The target was the crossover junction endodeoxyribonuclease RuvC from Rickettsia typhi.

Target sequence: MIVLGIDPALGNLGWALVAKEYTKLKYLASGTIKTHSKDEIHNRLAFINSTLEKVILKYQPNIAAIEETFINTNSVTSLKLGYARGAIMSLIGRYNLNMQEFKPNTVKKTVTGYGHAKKEQILYMIKHLIPGTDLITNSDEADAVALAYTSLVTKKY

Starting nanobody (VHH), numbered sequentially: QLQLVESGGGLVQAGGSMRLSCAASRNVVLPIMGWHRQAPGKQRELVAKIVGDIPNYADSVKGRFTISRDNTKNTVYLQMNSLKVEDTAVYYCAAFSAELQRSYWGQGTQVTVSS

Computed backbone of the complex, before any changes:
Amino acid sequence: MIVLGIDPALGNLGWALVAKEYTKLKYLASGTIKTHSKDEIHNRLAFINSTLEKVILKYQPNIAAIEETFINTNSVTSLKLGYARGAIMSLIGRYNLNMQEFKPNTVKKTVTGYGHAKKEQILYMIKHLIPGTDLITNSDEADAVALAYTSLVTKKY
Amino acid sequence: QLQLVESGGGLVQAGGSMRLSCAASRNVVLPIMGWHRQAPGKQRELVAKIVGDIPNYADSVKGRFTISRDNTKNTVYLQMNSLKVEDTAVYYCAAFSAELQRSYWGQGTQVTVSS
């Protein structure tokens, strides 16, 4: 069972791959996808999708775990996040991955025991929960690992 | 048993260029290789890493530094252009083996950028 965790963003997208073999969790890879705000939106989205496609082809995940989001009062920011999420969901569908969405508070509670955990606490806790994650220093990357972890330890019907 | 051997550090003037390399001592699959740095009094920070063939850069070096790898030699390179005094640090090679589920660190190489 291999989960691709995705922390969606247009500018700094976090992704992570975590496997579960029997009862053992295995870190495989993680990284970020960065695009520049001066580039055209359709080119930024294409770059995100082509990069994630390479990840999917290389690691062959079974599940994509994405952060569930709510529209806030900043409509421009919410719209751009929606573009990124839409492009990513389309890619997930093309590869017939099982898609799961998790609320931010659910992920925080699963990883730290508290639904209002800070970013530093998430980064700290994933290093204790999943061997091999000690090289991760980026919070978007850590959030993606946390999403994949949540998928692997949460039973879904 | 796996050791990472860095080379290429030293003294360079601001605006100059330098290339770091790091070779693994054994022929082990290393899906993630990269570079971290630590300036005096600062925490160690990621500079760049390459995951398979996908590079990731710290914002402070994007556009100036290029990471690459030669998979036939288990070697990672960091091309550092347009160097600034702020780039002065000890640079550490790092790698992760998915097979062994273990991270490895090099001994570090000093990079000093003079004004």

All structures and binding outcomes below were predicted by calculation, and none was measured.

## Mutant 1: Q101F

The CDR3 replacement Q101F ranked far lower than the starting design. Binder Gln101 had rested against target Lys26 and formed a hydrogen bond to the backbone of target Tyr27, in a strand. Phenylalanine has no polar group for such a bond, which may be why the mutant could not be placed reliably on the target.

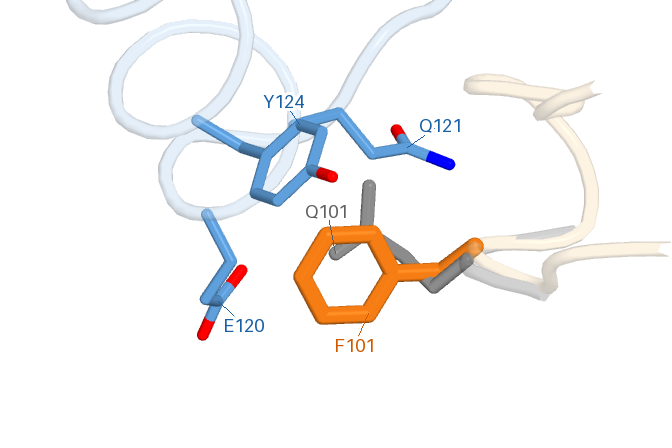
Q101F with target Glu120, Gln121 and Tyr124, the old binder overlaid on the new pose (old side chain gray, new one orange, target residues blue). Dashes in these pictures mark polar contacts in a single prediction; some don't hold up in repeat predictions, and the text doesn't count them.

## Mutant 2: V51I and I54T

Together, V51I and I54T in CDR2 scored far below the starting design. Binder Val51 had only grazed target Trp15, Ala29, Ser30 and Tyr59, while Ile54 had lightly touched the target helix at Thr51, Lys54 and Val55. No dependable pose emerged. Extra bulk at position 51 or lost hydrophobic surface at 54 could have been responsible.

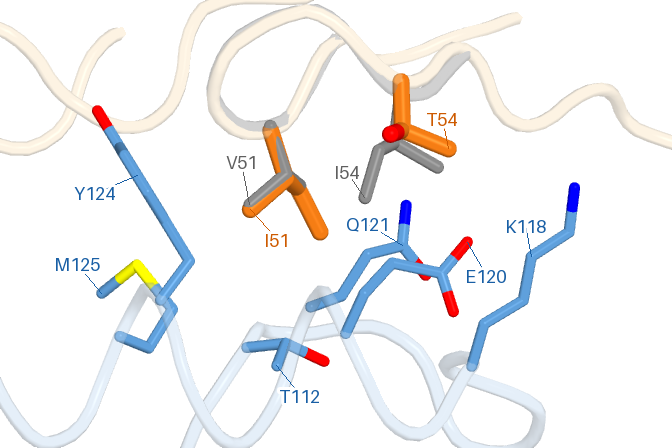
V51I and I54T with target Thr112, Gln121, Tyr124 and Met125, the old binder overlaid on the new pose.

## Mutant 3: L30F and L100R

The calculation strongly disfavored L30F in CDR1 combined with L100R in CDR3. Neither leucine had kept a steady contact with the target in the starting design, yet the mutant's placement became uncertain. The contacts did not explain this result.

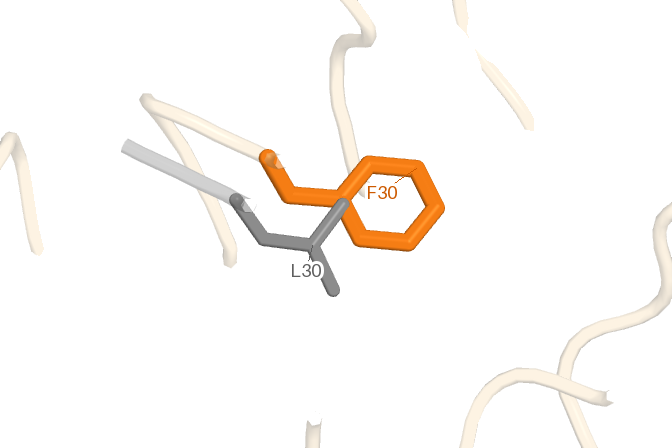
L30F, with no target residue near enough to draw.

## Mutant 4: K49H and V51M

Predicted binding was greatly reduced by the CDR2 replacements K49H and V51M. Binder Lys49 had formed a hydrogen bond to the backbone of target Ser30 and a salt bridge with target Glu141. Histidine, shorter and mostly uncharged, would probably sustain neither. The complex was not modelled with confidence, but the larger residue at position 51 could also have caused that.

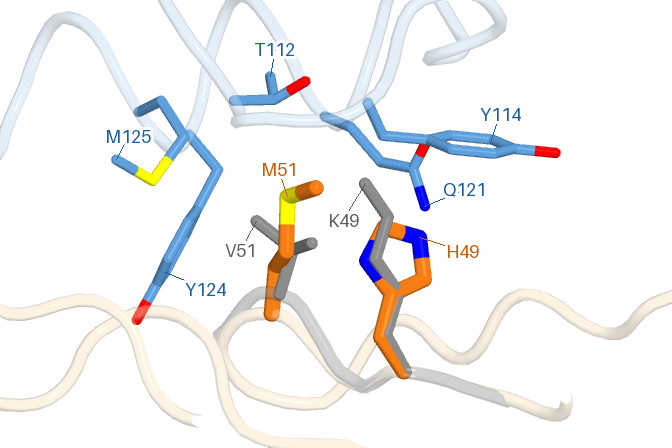
K49H and V51M with target Thr112, Tyr114, Gln121 and Tyr124, the old binder overlaid on the new pose.

## Mutant 5: V51M

On its own, V51M also ranked far lower than the starting design. The valine's light contacts near target Trp15 gave way to an uncertain pose, suggesting that there was little room for a longer side chain. Because methionine alone sufficed for a large loss, the previous mutant revealed little about His49.

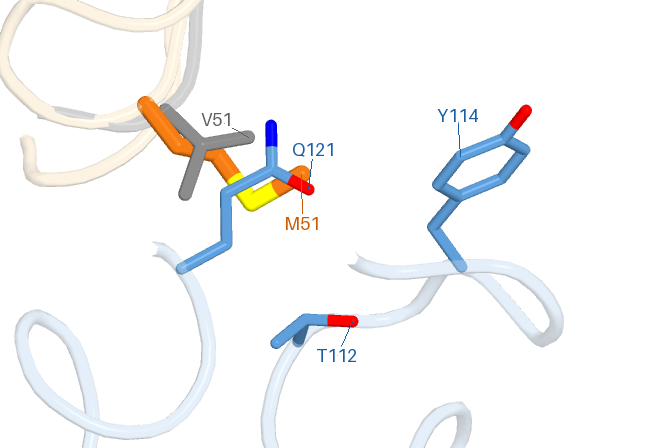
V51M with target Thr112, Tyr114 and Gln121, the old binder overlaid on the new pose.

## Mutant 6: N56S and S103Y

The mutant carrying N56S in CDR2 and S103Y in CDR3 scored below the starting design. Binder Asn56 had lain against target Gly31 and hydrogen-bonded to the backbone and side chain of Thr32. Binder Ser103 had hydrogen-bonded to target Asp134 and touched Leu135. No reliable pose was found, perhaps because serine was too short to reach the strand or tyrosine too large to fit beside the loop.

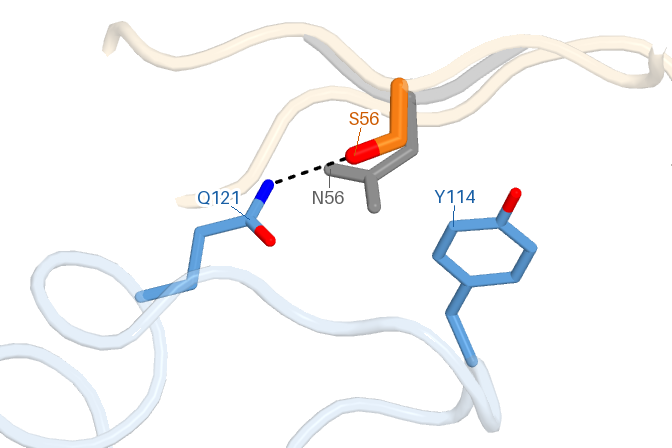
N56S with target Tyr114 and Gln121, the old binder overlaid on the new pose.

## Mutant 7: A94L and Q101D

The CDR3 pair A94L and Q101D was computed to be highly unfavorable. Binder Ala94 had sat against target Leu135, as had binder Ser103 and Trp105, so leucine may have crowded that spot. Aspartate is shorter than glutamine and lacks its hydrogen-bond donor, which may have cost the bond to target Tyr27. The resulting pose was too uncertain to test either idea.

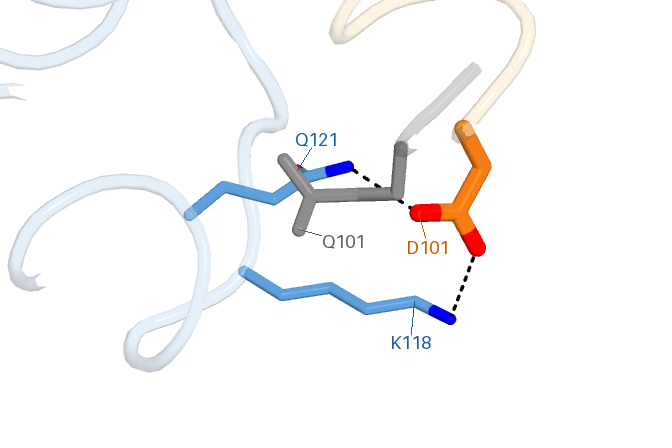
Q101D with target Lys118 and Gln121, the old binder overlaid on the new pose.

## Mutant 8: A94L and Q101N

Pairing A94L with Q101N likewise scored far below the starting design, which remained the running best. Keeping a neutral amide at binder position 101 did not restore a credible pose, so negative charge was unlikely to be the whole explanation for the previous loss. Both mutants enlarged residue 94 and shortened residue 101, and these effects could not be separated.

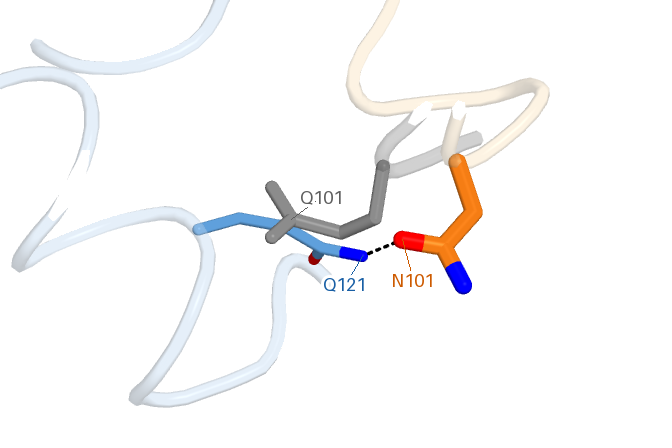
Q101N with target Gln121, the old binder overlaid on the new pose.

## Mutant 9: G52V and F96Y

With G52V in CDR2 and F96Y in CDR3, predicted binding was greatly improved, and this mutant became the running best. Binder Gly52 had scarcely reached target Lys58, whereas valine packed against both Lys58 and Tyr59 on the helix. Binder Tyr96 kept the phenylalanine's contacts with target Tyr27 and Gly132 and added a hydrogen bond to the Tyr27 backbone.

Elsewhere, binder Lys62 met target His36 and binder Ala98 met target Leu28, while binder Gln101 lost its bond to Tyr27. The added nonpolar surface and the new hydroxyl were both plausible contributors, but neither was tested alone.

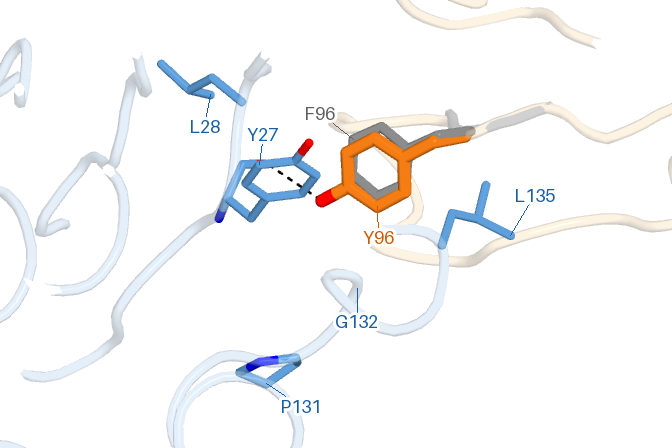
F96Y with target Tyr27, Leu28, Pro131, Gly132 and Leu135.

## Mutant 10: K49N and V52Q

The CDR2 replacements K49N and V52Q ranked far lower than the running best. The nanobody adopted a different pose, with Asn49 hydrogen-bonded to the backbone of target Thr112 and Gln52 against target Tyr124. Removing the charge that paired with target Glu141, or putting a polar group where valine had met the helix, may have undermined the original pose.

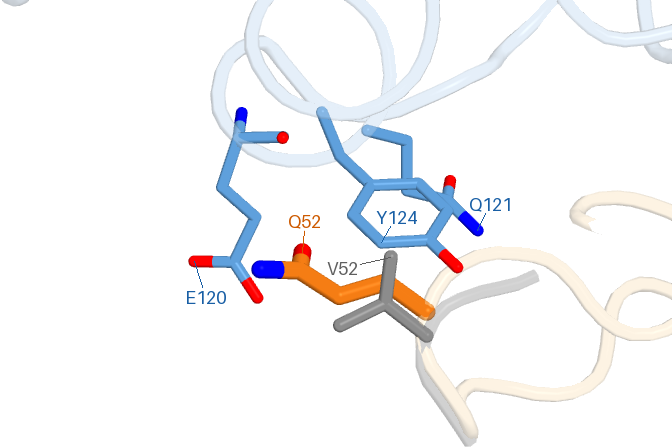
V52Q with target Glu120, Gln121 and Tyr124, the old binder overlaid on the new pose.

## Mutant 11: V51M and S103M

V51M with S103M was strongly disfavored by the calculation. In the running best, binder Val51 packed against target Trp15, and binder Ser103 still bonded to target Asp134 beside Leu135. The mutant had no well-defined placement. Methionine at 103 removed the bonding hydroxyl, but V51M had already been damaging alone and might have accounted for the loss.

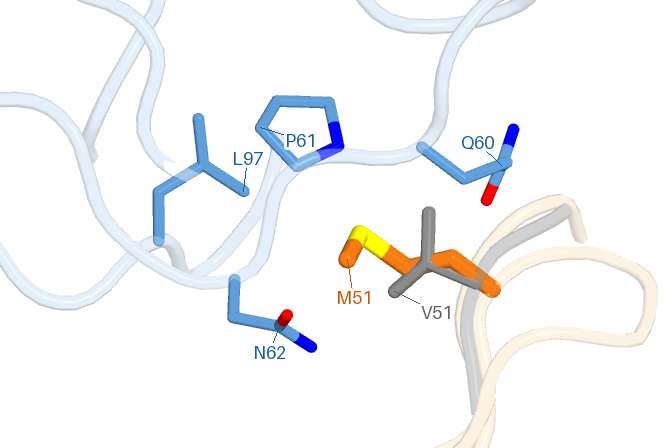
V51M with target Gln60, Pro61, Asn62 and Leu97, the old binder overlaid on the new pose.

## Mutant 12: V28I

The CDR1 replacement V28I scored slightly above the running best and was carried forward. Neither valine nor isoleucine made a persistent contact with the target, so the interface offered no explanation for the small gain.

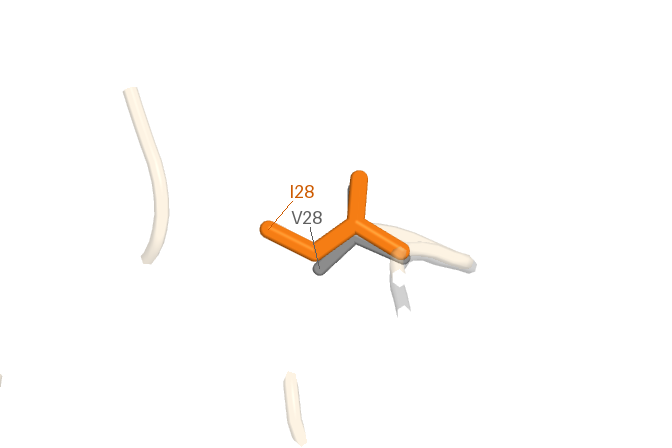
V28I, with no target residue near enough to draw.

## Mutant 13: V29P and D53G

V29P in CDR1 and D53G in CDR2 together ranked higher than the running best, and both were kept. Neither position engaged the target steadily before or after. Proline restricts the backbone, while glycine permits tight turns and here removed a charge, so an indirect effect through loop shape was possible, though unproven for either replacement.

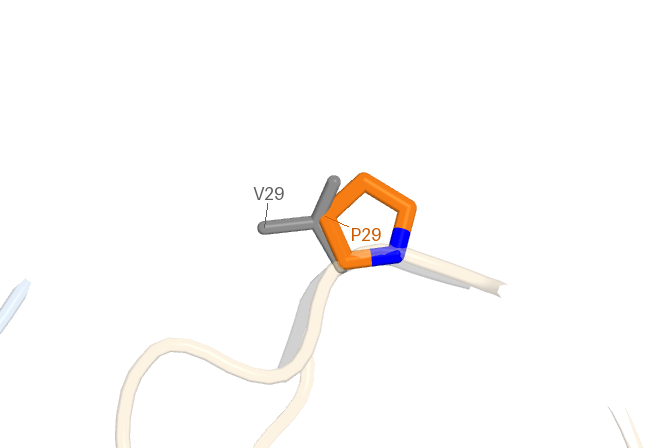
V29P, with no target residue near enough to draw.

## Mutant 14: V51H and Q101D

Combining V51H with Q101D sharply reduced predicted binding. In the running best, binder Gln101 now hydrogen-bonded to target Lys24 and the backbone of Leu25 while resting on Lys26. Aspartate might have seemed suited to those lysines, but no trustworthy pose resulted. Its shorter reach, or a bulky polar histidine where Val51 had met target Trp15, could have been the cause.

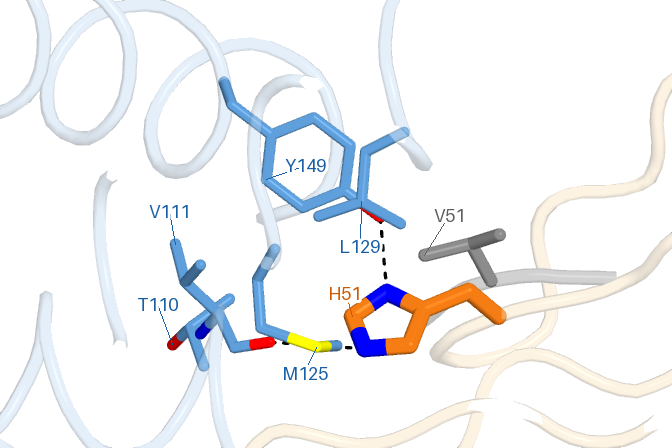
V51H with target Thr110, Val111, Met125, Leu129 and Tyr149, the old binder overlaid on the new pose.

## Mutant 15: V52F and N56D

Predicted binding was essentially unchanged by V52F and N56D in CDR2, and the running best was retained. Binder Phe52 kept the contacts with target Lys58 and Tyr59 and exchanged Lys54 for Ala29. Binder Asp56 preserved the hydrogen bonds to target Thr32 and gained a salt bridge with Lys34, but lay near the like charge of Glu141.

Meanwhile, binder Asp59 lost its own salt bridge and merely touched Lys34, binder Ile54 shifted from target Thr51 to Lys54, and binder Ile32 reached target Ala29. The gains and losses appeared to cancel.

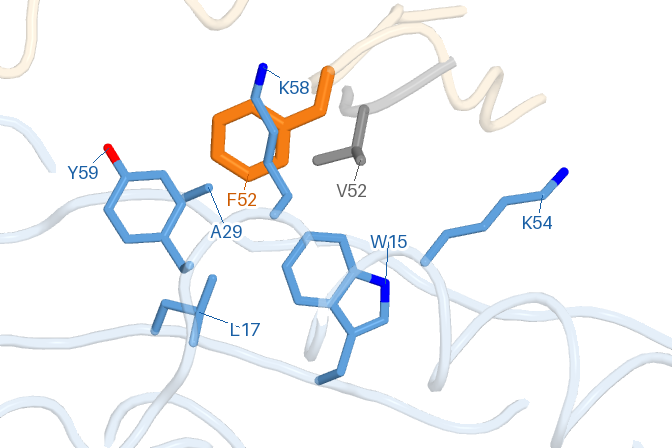
V52F with target Trp15, Ala29, Lys54, Lys58 and Tyr59.

## Mutant 16: N56T and A95F

N56T in CDR2 with A95F in CDR3 scored far below the running best. Binder Thr56 lost the hydrogen bonds to target Thr32 and only brushed that region. Binder Ala95 had been in marginal contact with target Leu135, and Phe95 found no steady partner.

Also lost were the backbone bond from binder Tyr57 to target Lys34 and the packing of binder Val52 and Ala94 against target Lys54 and Leu135, respectively. New contacts from binder Leu30 to target Lys58 and Tyr59, and from binder Ile32 to target Ala29, evidently did not compensate. Either replacement may have eased the nanobody away from the target strand.

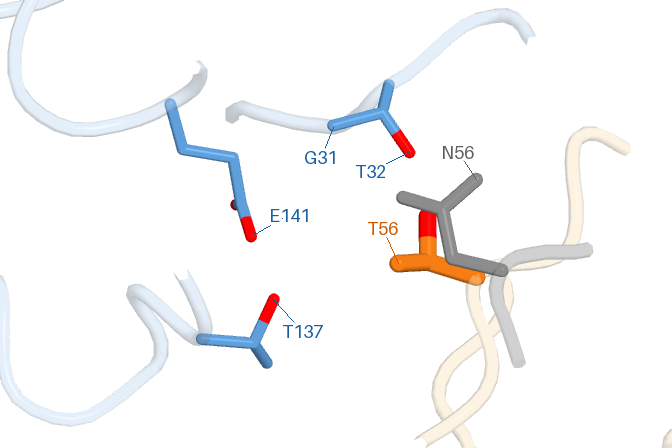
N56T with target Gly31, Thr32, Thr137 and Glu141.

## Final design and target preferences

The best design overall was mutant 13, which carried V28I, V29P, G52V, D53G and F96Y. It ranked far higher than the starting design, and its interface was predicted with confidence.

Final sequence: QLQLVESGGGLVQAGGSMRLSCAASRNIPLPIMGWHRQAPGKQRELVAKIVVGIPNYADSVKGRFTISRDNTKNTVYLQMNSLKVEDTAVYYCAAYSAELQRSYWGQGTQVTVSS

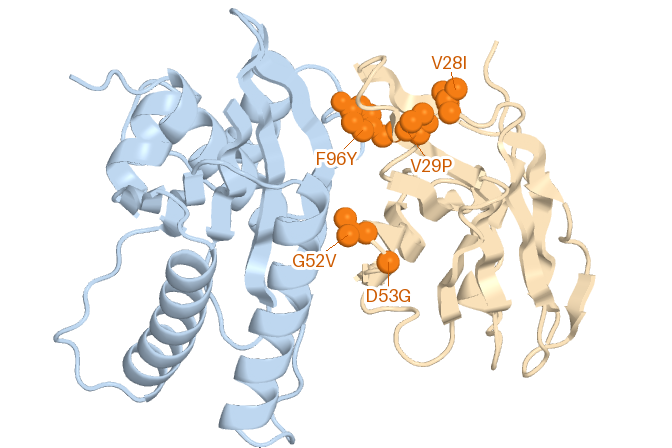
The final complex, with the target pale blue, the binder pale orange and side chains that differ from the start as orange spheres.

The predictions favored a binder that lined the target's strand residues with hydrogen bonds, many of them to backbone. On the binder, this meant a long amide at 101 for target Lys24 and Leu25, tyrosine at 96 for Tyr27, and lysine at 49 for Ser30 and nearby Glu141. Asparagine at 56 engaged target Thr32, as did aspartate alongside V52F, while the Tyr57 backbone and Asp59 held target Lys34.

Nonpolar packing completed the favored interface. Binder Val51 met target Trp15, binder Ile32 met target Tyr27, and a hydrophobic residue at 52 covered the helix at Lys58 and Tyr59. Binder Ala94, Ser103 and Trp105 gathered around target Leu135, with the serine bonded to Asp134.

The calculation disfavored every mutant that enlarged Val51 or replaced Gln101. It also disfavored bulkier residues at 94, 95 or 103, serine or threonine at 56, glutamine at 52, the loss of Lys49, and L30F with L100R, although these were seen only in pairs, leaving their individual costs uncertain.